The target is a PqqD family protein from a Candidatus Helarchaeota archaeon, and the sequence used may be a single domain of it. Its site combines hydrophobic helix surfaces with a neighboring strand and loops, bordered by charged side chains.

Target sequence: MIIEDYALKPSHLGEKVGLNAAERTIFLKNEDGNVSEVLPLVYILWRKANGVNSLEDIIEYTIQRTQKKRDFVVKIVTDVFSNLKENKLIDI

The binder is a 117-residue nanobody, numbered sequentially along its chain rather than by an antibody scheme.

Starting sequence: QVQLQESGGGLVEAGGSLRLSCLGSGLFDRFSAVGWFRQAPGKEREFVASIDWVLDSTNYADSVKGRFTISRDNAKNTVYLQMSSLKPEDTAVYYCAGRDFFSKRVWGQGTQVTVSS

Here is the predicted structure of the unmutated complex.
Amino acid sequence: MIIEDYALKPSHLGEKVGLNAAERTIFLKNEDGNVSEVLPLVYILWRKANGVNSLEDIIEYTIQRTQKKRDFVVKIVTDVFSNLKENKLIDI
Amino acid sequence: QVQLQESGGGLVEAGGSLRLSCLGSGLFDRFSAVGWFRQAPGKEREFVASIDWVLDSTNYADSVKGRFTISRDNAKNTVYLQMSSLKPEDTAVYYCAGRDFFSKRVWGQGTQVTVSS
Repeated sequence: MIIEDYALKPSHLGEKVGLNAAERTIFLKNEDGNVSEVLPLVYILWRKANGVNSLEDIIEYTIQRTQKKRDFVVKIVTDVFSNLKENKLIDI
Repeated sequence: QVQLQESGGGLVEAGGSLRLSCLGSGLFDRFSAVGWFRQAPGKEREFVASIDWVLDSTNYADSVKGRFTISRDNAKNTVYLQMSSLKPEDTAVYYCAGRDFFSKRVWGQGTQVTVSS
């Protein structure tokens, strides 16, 4: 899936159900009970999807946080949200 | 699942150094991070170090901080673990593992590191 409308305001679904401190990963459980193990950037972006922040807002936040070029960040953010949608962890 | 290959292991005296390599076709395209892990005989596999090239961060287990350095060479599709001031307790099979954003792991076969006293 390719996300091209950055005015969308995604809302995360599911809940954090644990973490692996040694490996610095987070467990997110969707409403079907399926658990995904994610890296910290995914968890951060999932939390930012609050129904109020647009994708553009989240892209700008990620640029500031990572200091990466906009084109790179757009690809990361849109890929992450596409994967979250596939795993039923976001309403977008 | 064998698309990663570790190398550089061997026998070394305490205080010595080794550099491990983790080579993988498309390593930096398929993954967002690589970790090194080790497993000593009779023990569970433990985290050693990781590098995340999206957040530009590294992480080390307390037992190796200051002695081990993780780095990468994008042109060679390789992640390195430079091990210095080696101790007998560093003896283990060392594994690299690639991770995508959803932390799905692809493991290498492992390379033996033996540190003699």

All structures and binding effects here are computational predictions, with no experimental measurement behind them. In the starting model, Phe101 and Phe102 of the binder's CDR3 loop rest on the target's hydrophobic surface, while binder arginines 99 and 105 and Asp56 form salt bridges nearby. Each candidate makes one or two swaps in the current lead, which is initially the starting design.

The first candidate combines Asp29Gly in CDR1 with Trp53Leu in CDR2. Asp29 has no steady target contact, and Trp53 only grazes target Lys68. Against the starting design, the predicted advantage in binding goes to the candidate, which becomes the current lead. Gly29 still has no steady partner and Leu53 still grazes Lys68, but binder Ala33 now meets target Leu39. The benefit may lie in how the loops settle, and it cannot be assigned to either swap alone.

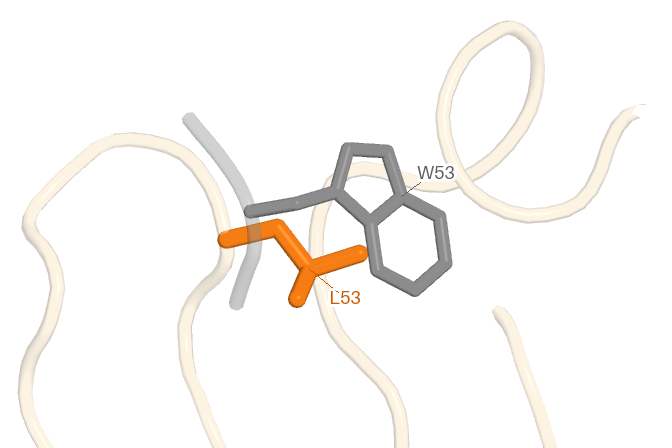
Trp53Leu is shown with the old side chain gray and the new one orange; target residues, blue in these close-ups, are too distant to be drawn here. The close-ups each come from a single predicted structure, whose polar contacts are dashed; a bond that most other predictions lack is treated as absent in the text.

The next candidate carries Arg99Lys and Arg105Tyr in CDR3. Arg99 binds the side chain and backbone of target Glu37 and lies against Leu39, while Arg105 forms salt bridges with target Glu23 and Glu37. Predicted affinity worsens, and the current lead stands. Lys99 merely brushes Leu39, Tyr105 has no steady partner, and the binder shifts, losing its Ala33, Phe37 and Phe47 contacts. Giving up both arginines probably leaves this acidic edge of the target poorly held.

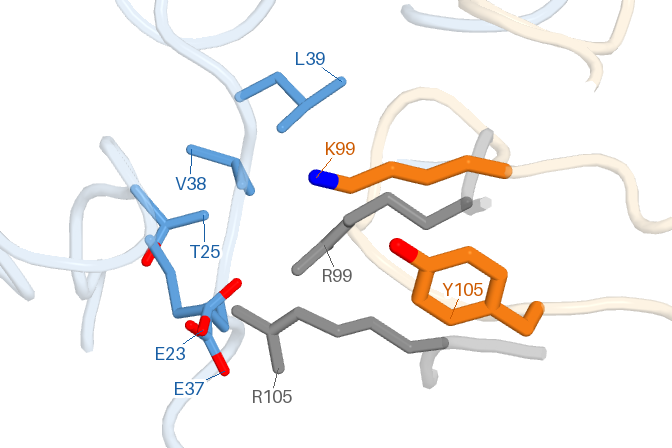
Arg99Lys and Arg105Tyr are shown with target Glu23, Thr25, Glu37, Val38 and Leu39.

Leu53Val and Asp56Tyr both alter CDR2, where Leu53 grazes target Lys68 and Asp56 forms a salt bridge with it. The modeling suggests that the pair greatly loosens binding relative to the current lead. No reliable pose emerges, so new contacts cannot be described. Removing the charge that pairs with Lys68 is a plausible cause, although the valine may contribute.

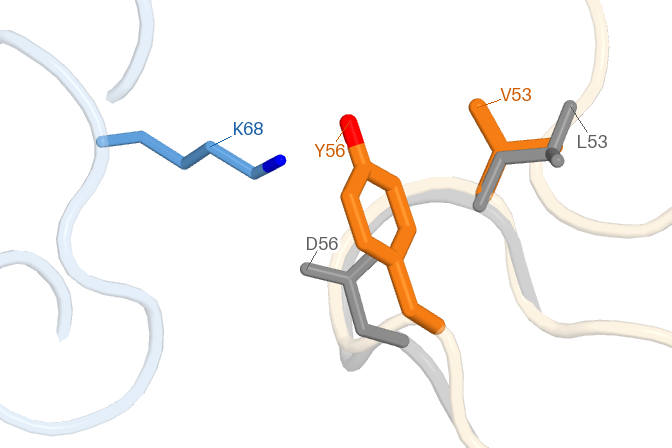
Asp56Tyr and Leu53Val are shown near target Lys68, with the candidate laid onto the earlier design's pose.

Ala33Ile in CDR1 is paired with Phe102Tyr in CDR3. Ala33 touches target Leu39, and Phe102 sits among target Val38, Val42, Val80, Asn83 and Leu84. Once these swaps are introduced, the predicted interaction weakens sharply. Ile33 keeps the Leu39 contact, but Tyr102 retains only Asn83, and binder Phe101 loses target Leu39 and Leu41. The added hydroxyl is probably unwelcome in this largely nonpolar pocket, though the bulkier Ile33 could also displace the loop.

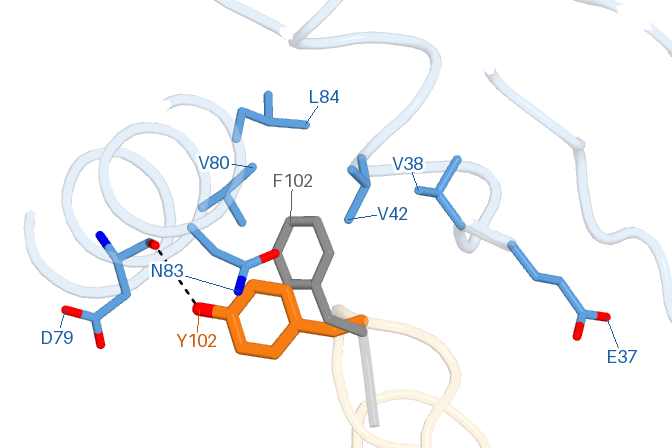
Phe102Tyr is shown with target residues including Val38, Val42, Val80, Asn83 and Leu84.

Asp100Thr changes a CDR3 residue that only skims target Leu39. Adding it should make binding tighter according to the prediction, and this candidate becomes the current lead. Thr100 itself makes no closer contact, but the binder repositions. Its Ala33, Phe37 and Phe47 leave the target, while CDR1 engages, with Phe28 against target Phe72 and Arg30 in a salt bridge with target Asp79. Removing a negative charge beside a hydrophobic surface may favor this arrangement.

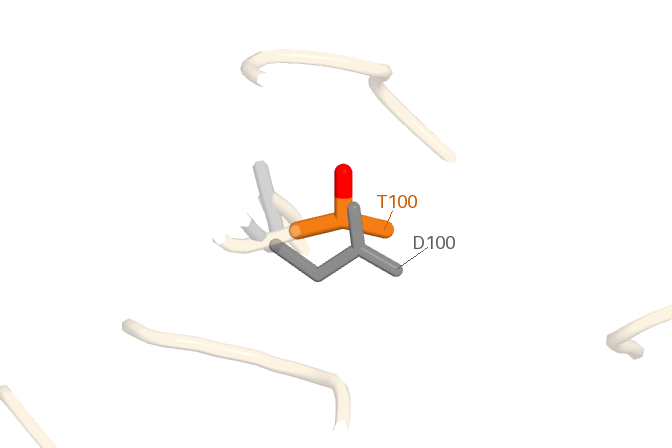
Asp100Thr is shown, with no target residue near enough to be drawn.

Phe28Ile and Val54Ala reduce the size of binder side chains that lie against target Phe72 and Thr66, respectively. In predicted binding, the advantage goes to the current lead by a wide margin. Ile28 has no steady contact, Ala54 meets target Leu41 instead, and binder Arg30 loses its salt bridge to target Asp79. New contacts from binder Leu55 and Asn59 do not compensate. Loss of the aromatic pairing may release CDR1, but the two swaps are not separated.

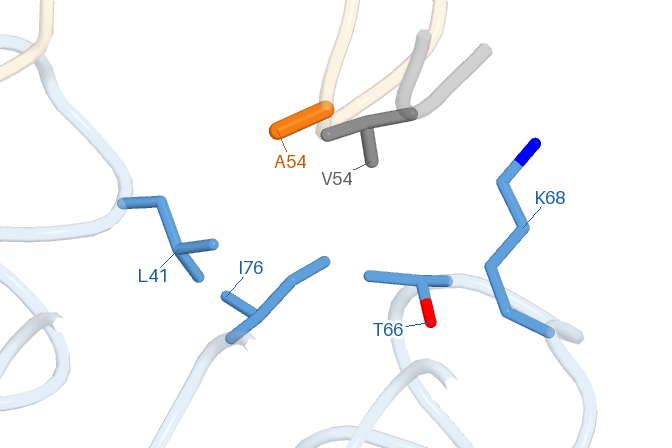
Val54Ala is shown with target Leu41, Thr66, Lys68 and Ile76.

Arg99Lys is now tested alone. In the current lead, Arg99 forms both a salt bridge with target Glu23 and a hydrogen bond to its backbone. Predicted affinity falls steeply. Lys99 preserves the salt bridge but not the backbone bond, and binder Arg30 packs less against target Asp79. Positive charge alone appears insufficient, perhaps because arginine's broad guanidinium group can engage several acceptors at once.

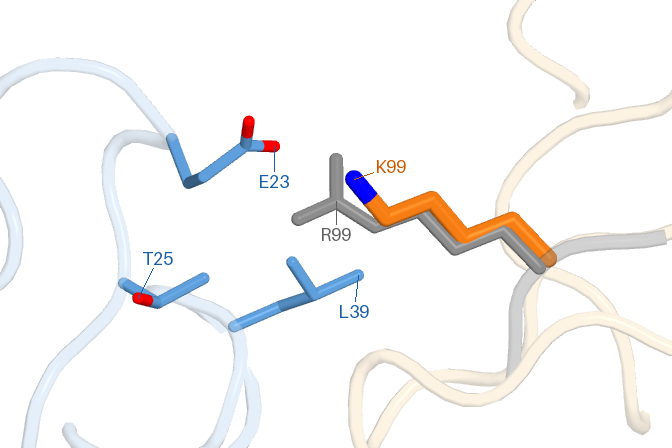
Arg99Lys is shown with target Glu23, Thr25 and Leu39.

Phe102Met replaces the ring that contacts target Val38, Val42, Val80, Asn83 and Leu84. The modeled complex suggests that this swap loosens binding considerably. Met102 keeps Val38, Asn83 and Leu84 but misses Val42 and Val80, although binder Phe101 picks up Val80. Binder Arg99 also loses its bond to the target Glu23 backbone. Since methionine is hydrophobic too, the pocket seems to need the shape and rigidity of the phenyl ring.

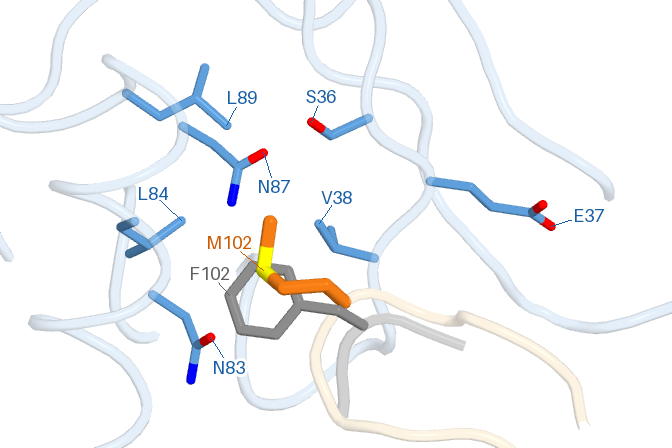
Phe102Met is shown with target residues including Val38, Asn83, Leu84 and Asn87.

Arg30Ser is combined with Leu53Trp, which restores the starting residue at that position. Arg30 pairs with target Asp79, and Leu53 now lightly touches target Phe72. With both introduced, the computed interaction weakens greatly. Ser30 makes a hydrogen bond to Asp79 in place of the salt bridge, and Trp53 presses against Phe72, which binder Phe28 no longer reaches. The tryptophan may crowd out Phe28, though the lost charge could matter as well.

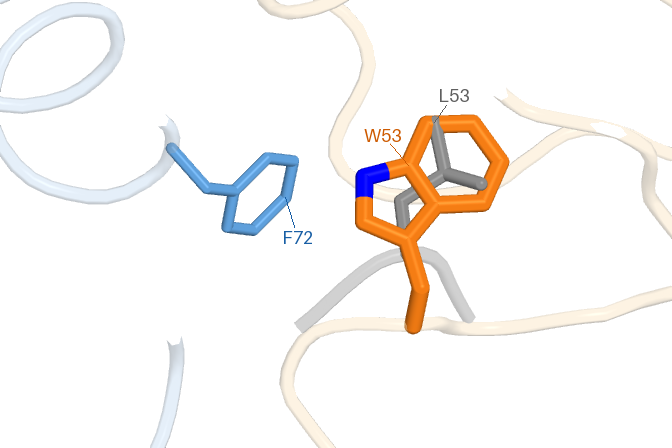
Leu53Trp is shown with target Phe72.

Phe28Tyr adds a hydroxyl to the CDR1 ring that rests on target Phe72. It should make binding about the same in the prediction, so the current lead is kept. Tyr28 stays on Phe72, reaches target Asp71 and Lys75, and forms hydrogen bonds to Asp71 and the Phe72 backbone. These extra bonds may do little more than replace bonds to water.

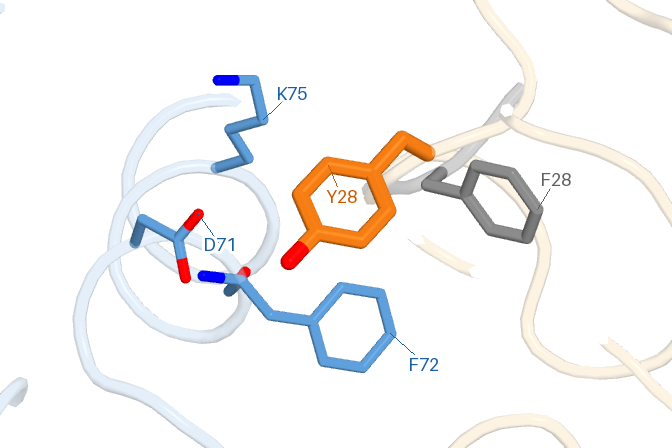
Phe28Tyr is shown with target Asp71, Phe72 and Lys75.

Leu53Gly removes the CDR2 side chain that skims target Phe72. The predicted advantage in binding goes to the current lead. Gly53 just touches target Lys68, and the binder slides toward its earlier arrangement, regaining the Ala33, Phe37 and Phe47 contacts while losing those of Phe28 and Arg30. Despite its slight contact, leucine may support the loop geometry that keeps CDR1 on the target.

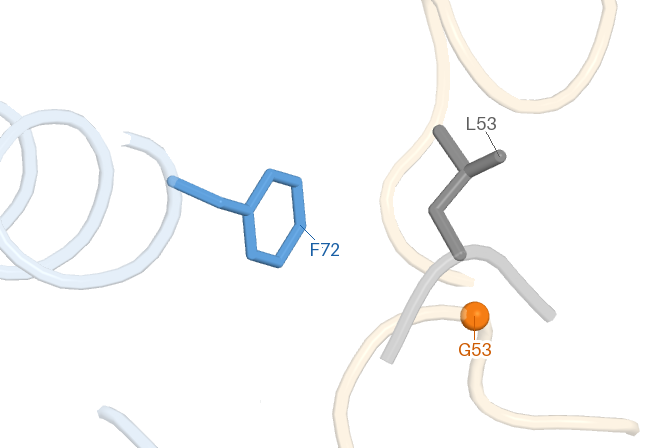
Leu53Gly is shown with target Phe72.

Asp56Asn comes with Thr100Phe. Asp56 forms the salt bridge to target Lys68, and Thr100 skims target Leu39. Computed affinity worsens. Neutral Asn56 only brushes Lys68, and Phe100 gains no hold on Leu39 despite its size. The binder again shifts, giving up the CDR1 contacts with target Phe72 and Asp79. Either the lost charge pair or the extra bulk could be responsible.

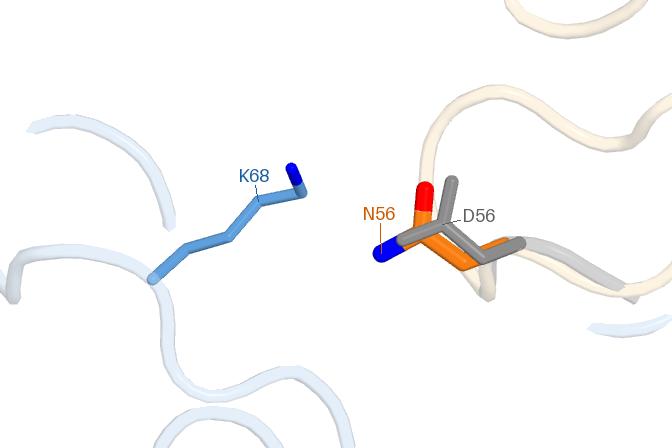
Asp56Asn is shown with target Lys68, with the old binder laid onto the new pose.

Leu53Arg and Phe102Tyr alter the light contact with target Phe72 and the ring in the pocket around target Val38, Val42 and Leu84. The model suggests that together they loosen binding substantially. Arg53 lies against Phe72, the pose shifts, and binder Phe28 and Arg30 disengage. Tyr102 again holds only target Asn83. Seeing the same loss with a different accompanying swap supports a poor fit for tyrosine, without isolating its effect.

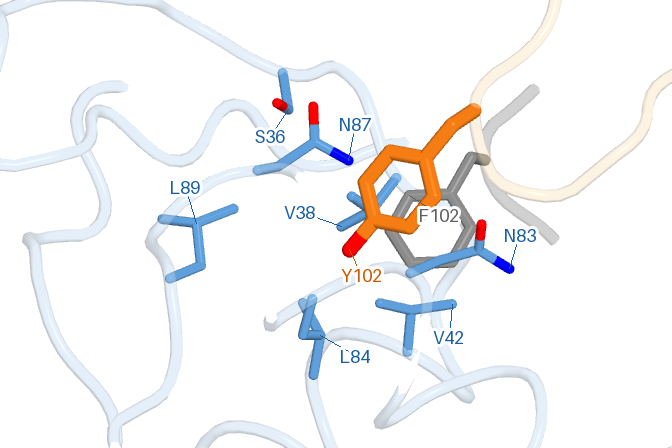
Phe102Tyr is shown with target residues including Val38, Val42, Asn83 and Leu84.

Ser103Leu and Arg105Tyr both change CDR3. Ser103 touches target Glu37, and Arg105 forms a salt bridge with target Glu23. Once they are introduced, the predicted interaction strengthens, and the candidate becomes the current lead. Leu103 spans target Thr25, Glu37 and Leu39, while Tyr105 has no steady contact. Binder Arg99 trades its bonds to Glu23 for packing against Leu39, and binder Phe101 exchanges target Leu41 for Val80. Broader nonpolar packing by Leu103 plausibly outweighs the lost salt bridges, though neither swap is tested alone.

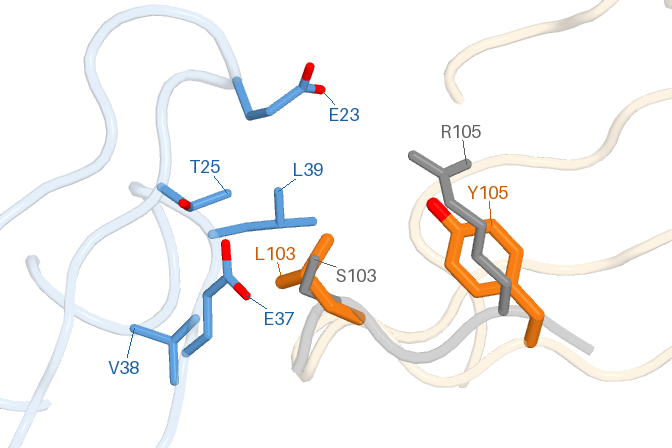
Ser103Leu and Arg105Tyr are shown with target Glu23, Thr25, Glu37, Val38 and Leu39.

Leu55Gly removes a CDR2 side chain with no steady target contact in the current lead. Adding it should leave predicted binding essentially unchanged, and the swap is not carried forward. Gly55 also lacks a steady partner, consistent with a position outside the interface in this pose.

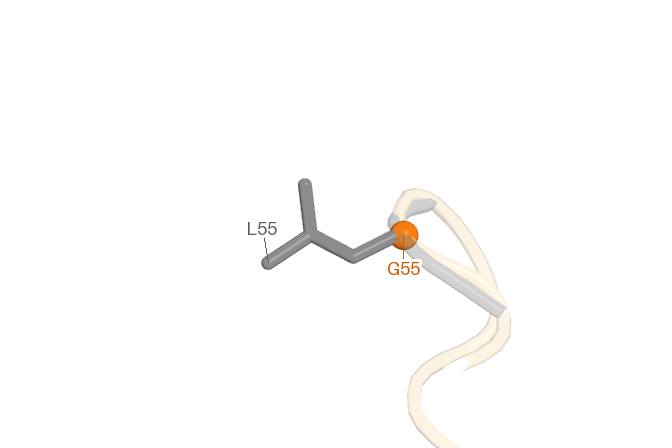
Leu55Gly is shown, with no target residue close enough to appear.

Gly29Val is paired with Phe102Val. Gly29 lightly touches target Phe72, Lys75, Ile76 and Asp79, while Phe102 contacts target Val38, Val42, Asn83 and Leu84. The predicted advantage lies heavily with the current lead. The candidate cannot be placed on the target with confidence. Valine is probably too short to fill the pocket at 102, and a branched side chain at 29 might crowd the target helix.

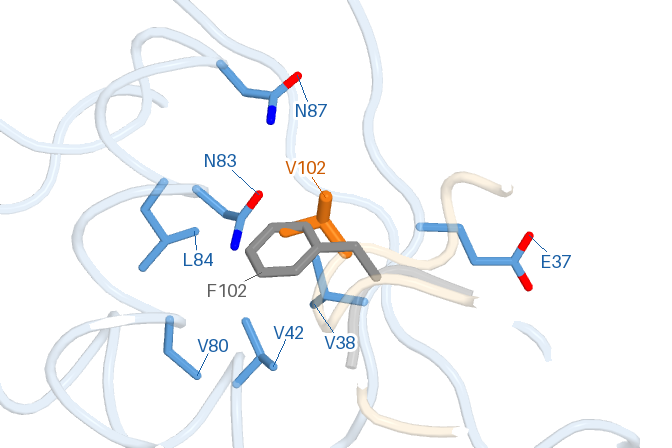
Phe102Val is shown with target residues including Val38, Val42, Val80, Asn83 and Leu84.

Arg30Met and Leu103Phe replace the partner of target Asp79 and the side chain covering target Thr25, Glu37 and Leu39. Predicted affinity is roughly maintained, and the current lead stays. Met30 only grazes Asp79, while Phe103 keeps Thr25 and Glu37 and exchanges Leu39 for target Glu23. The salt bridge may be dispensable here, or the larger ring may offset its loss.

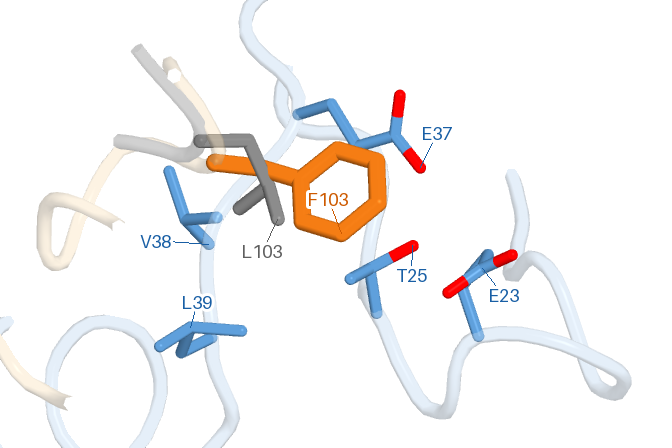
Leu103Phe is shown with target Glu23, Thr25, Glu37, Val38 and Leu39.

Phe28Tyr returns alongside Phe101Asn. Phe28 rests on target Phe72, while Phe101 contacts target Val42, Ile76 and Val80 and makes a backbone-to-backbone hydrogen bond with target Leu39. The modeled complex suggests much looser binding. Tyr28 holds Phe72 and reaches target Lys75. Asn101 keeps the backbone bond and both valines but loses Ile76, and binder Arg99 leaves Leu39. Because Phe28Tyr was neutral in an earlier lead, the small polar amide on a hydrophobic surface is the likelier cause.

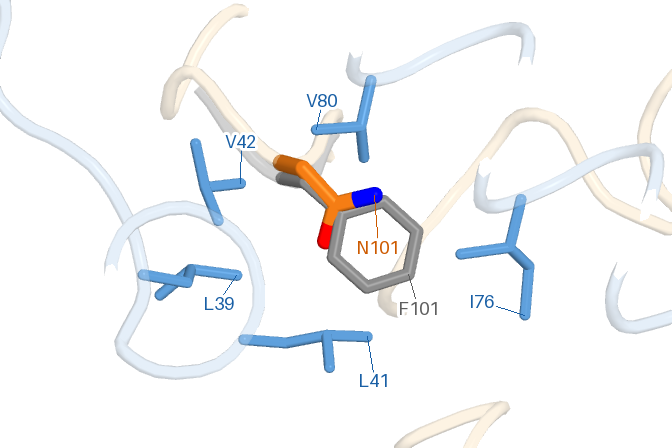
Phe101Asn is shown with target Leu39, Leu41, Val42, Ile76 and Val80.

Asp56Asn is combined with Phe101Met, changing the salt bridge to target Lys68 and the ring over target Val42, Ile76 and Val80. With both introduced, the predicted interaction weakens markedly. Asn56 only brushes Lys68. Met101 retains the backbone bond and gains target Leu39 and Leu41 but loses Val80, while binder Val54 and Arg99 lose their packing contacts. A flexible chain may brace this surface less well than a ring, although the lost charge could share the cost.

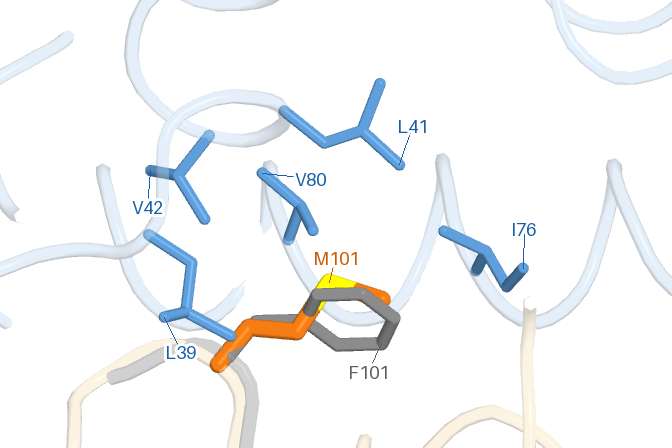
Phe101Met is shown with target Leu39, Leu41, Val42, Ile76 and Val80.

The best design overall carries Asp29Gly, Trp53Leu, Asp100Thr, Ser103Leu and Arg105Tyr. It is predicted to bind far better than the starting design, with a confidently modeled interface.

Final sequence: QVQLQESGGGLVEAGGSLRLSCLGSGLFGRFSAVGWFRQAPGKEREFVASIDLVLDSTNYADSVKGRFTISRDNAKNTVYLQMSSLKPEDTAVYYCAGRTFFLKYVWGQGTQVTVSS

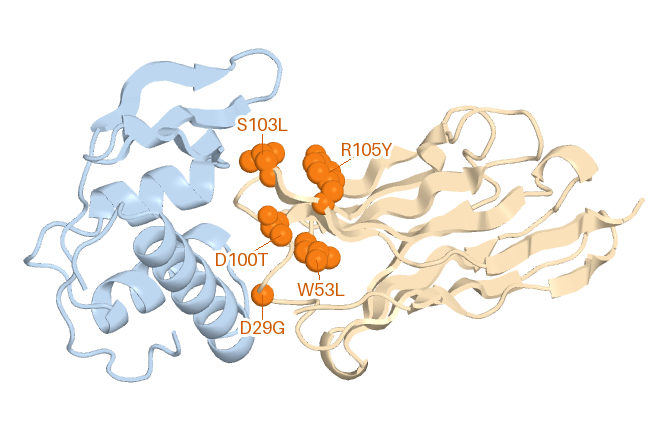
The whole final complex is shown with the target pale blue, the binder pale orange and the side chains that differ from the start as orange spheres.

The predictions favor a binder anchored by two adjacent phenylalanines. Phe101 covers target Val42, Ile76 and Val80 while its backbone bonds to Leu39, and Phe102 fills the pocket formed by target Val38, Val42, Asn83 and Leu84. Beside them, the models favor a sizable hydrophobic residue at binder position 103 over target Thr25 and Glu37, arginine rather than lysine at 99, and threonine rather than aspartate at 100. Around this core, they favor an aromatic ring at 28 against target Phe72 and aspartate at 56 opposite target Lys68, with glycine at 29, leucine at 53 and valine at 54. Much of this peripheral evidence comes from paired swaps. Arg30 pairs with target Asp79 but may be replaceable, position 55 tolerates glycine, and framework Arg72 of the binder remains close to the like-charged target Lys68, an untested point of possible repulsion. The changes to avoid are smaller, more flexible or more polar replacements for either central phenylalanine, since every candidate carrying one is predicted to bind far more weakly.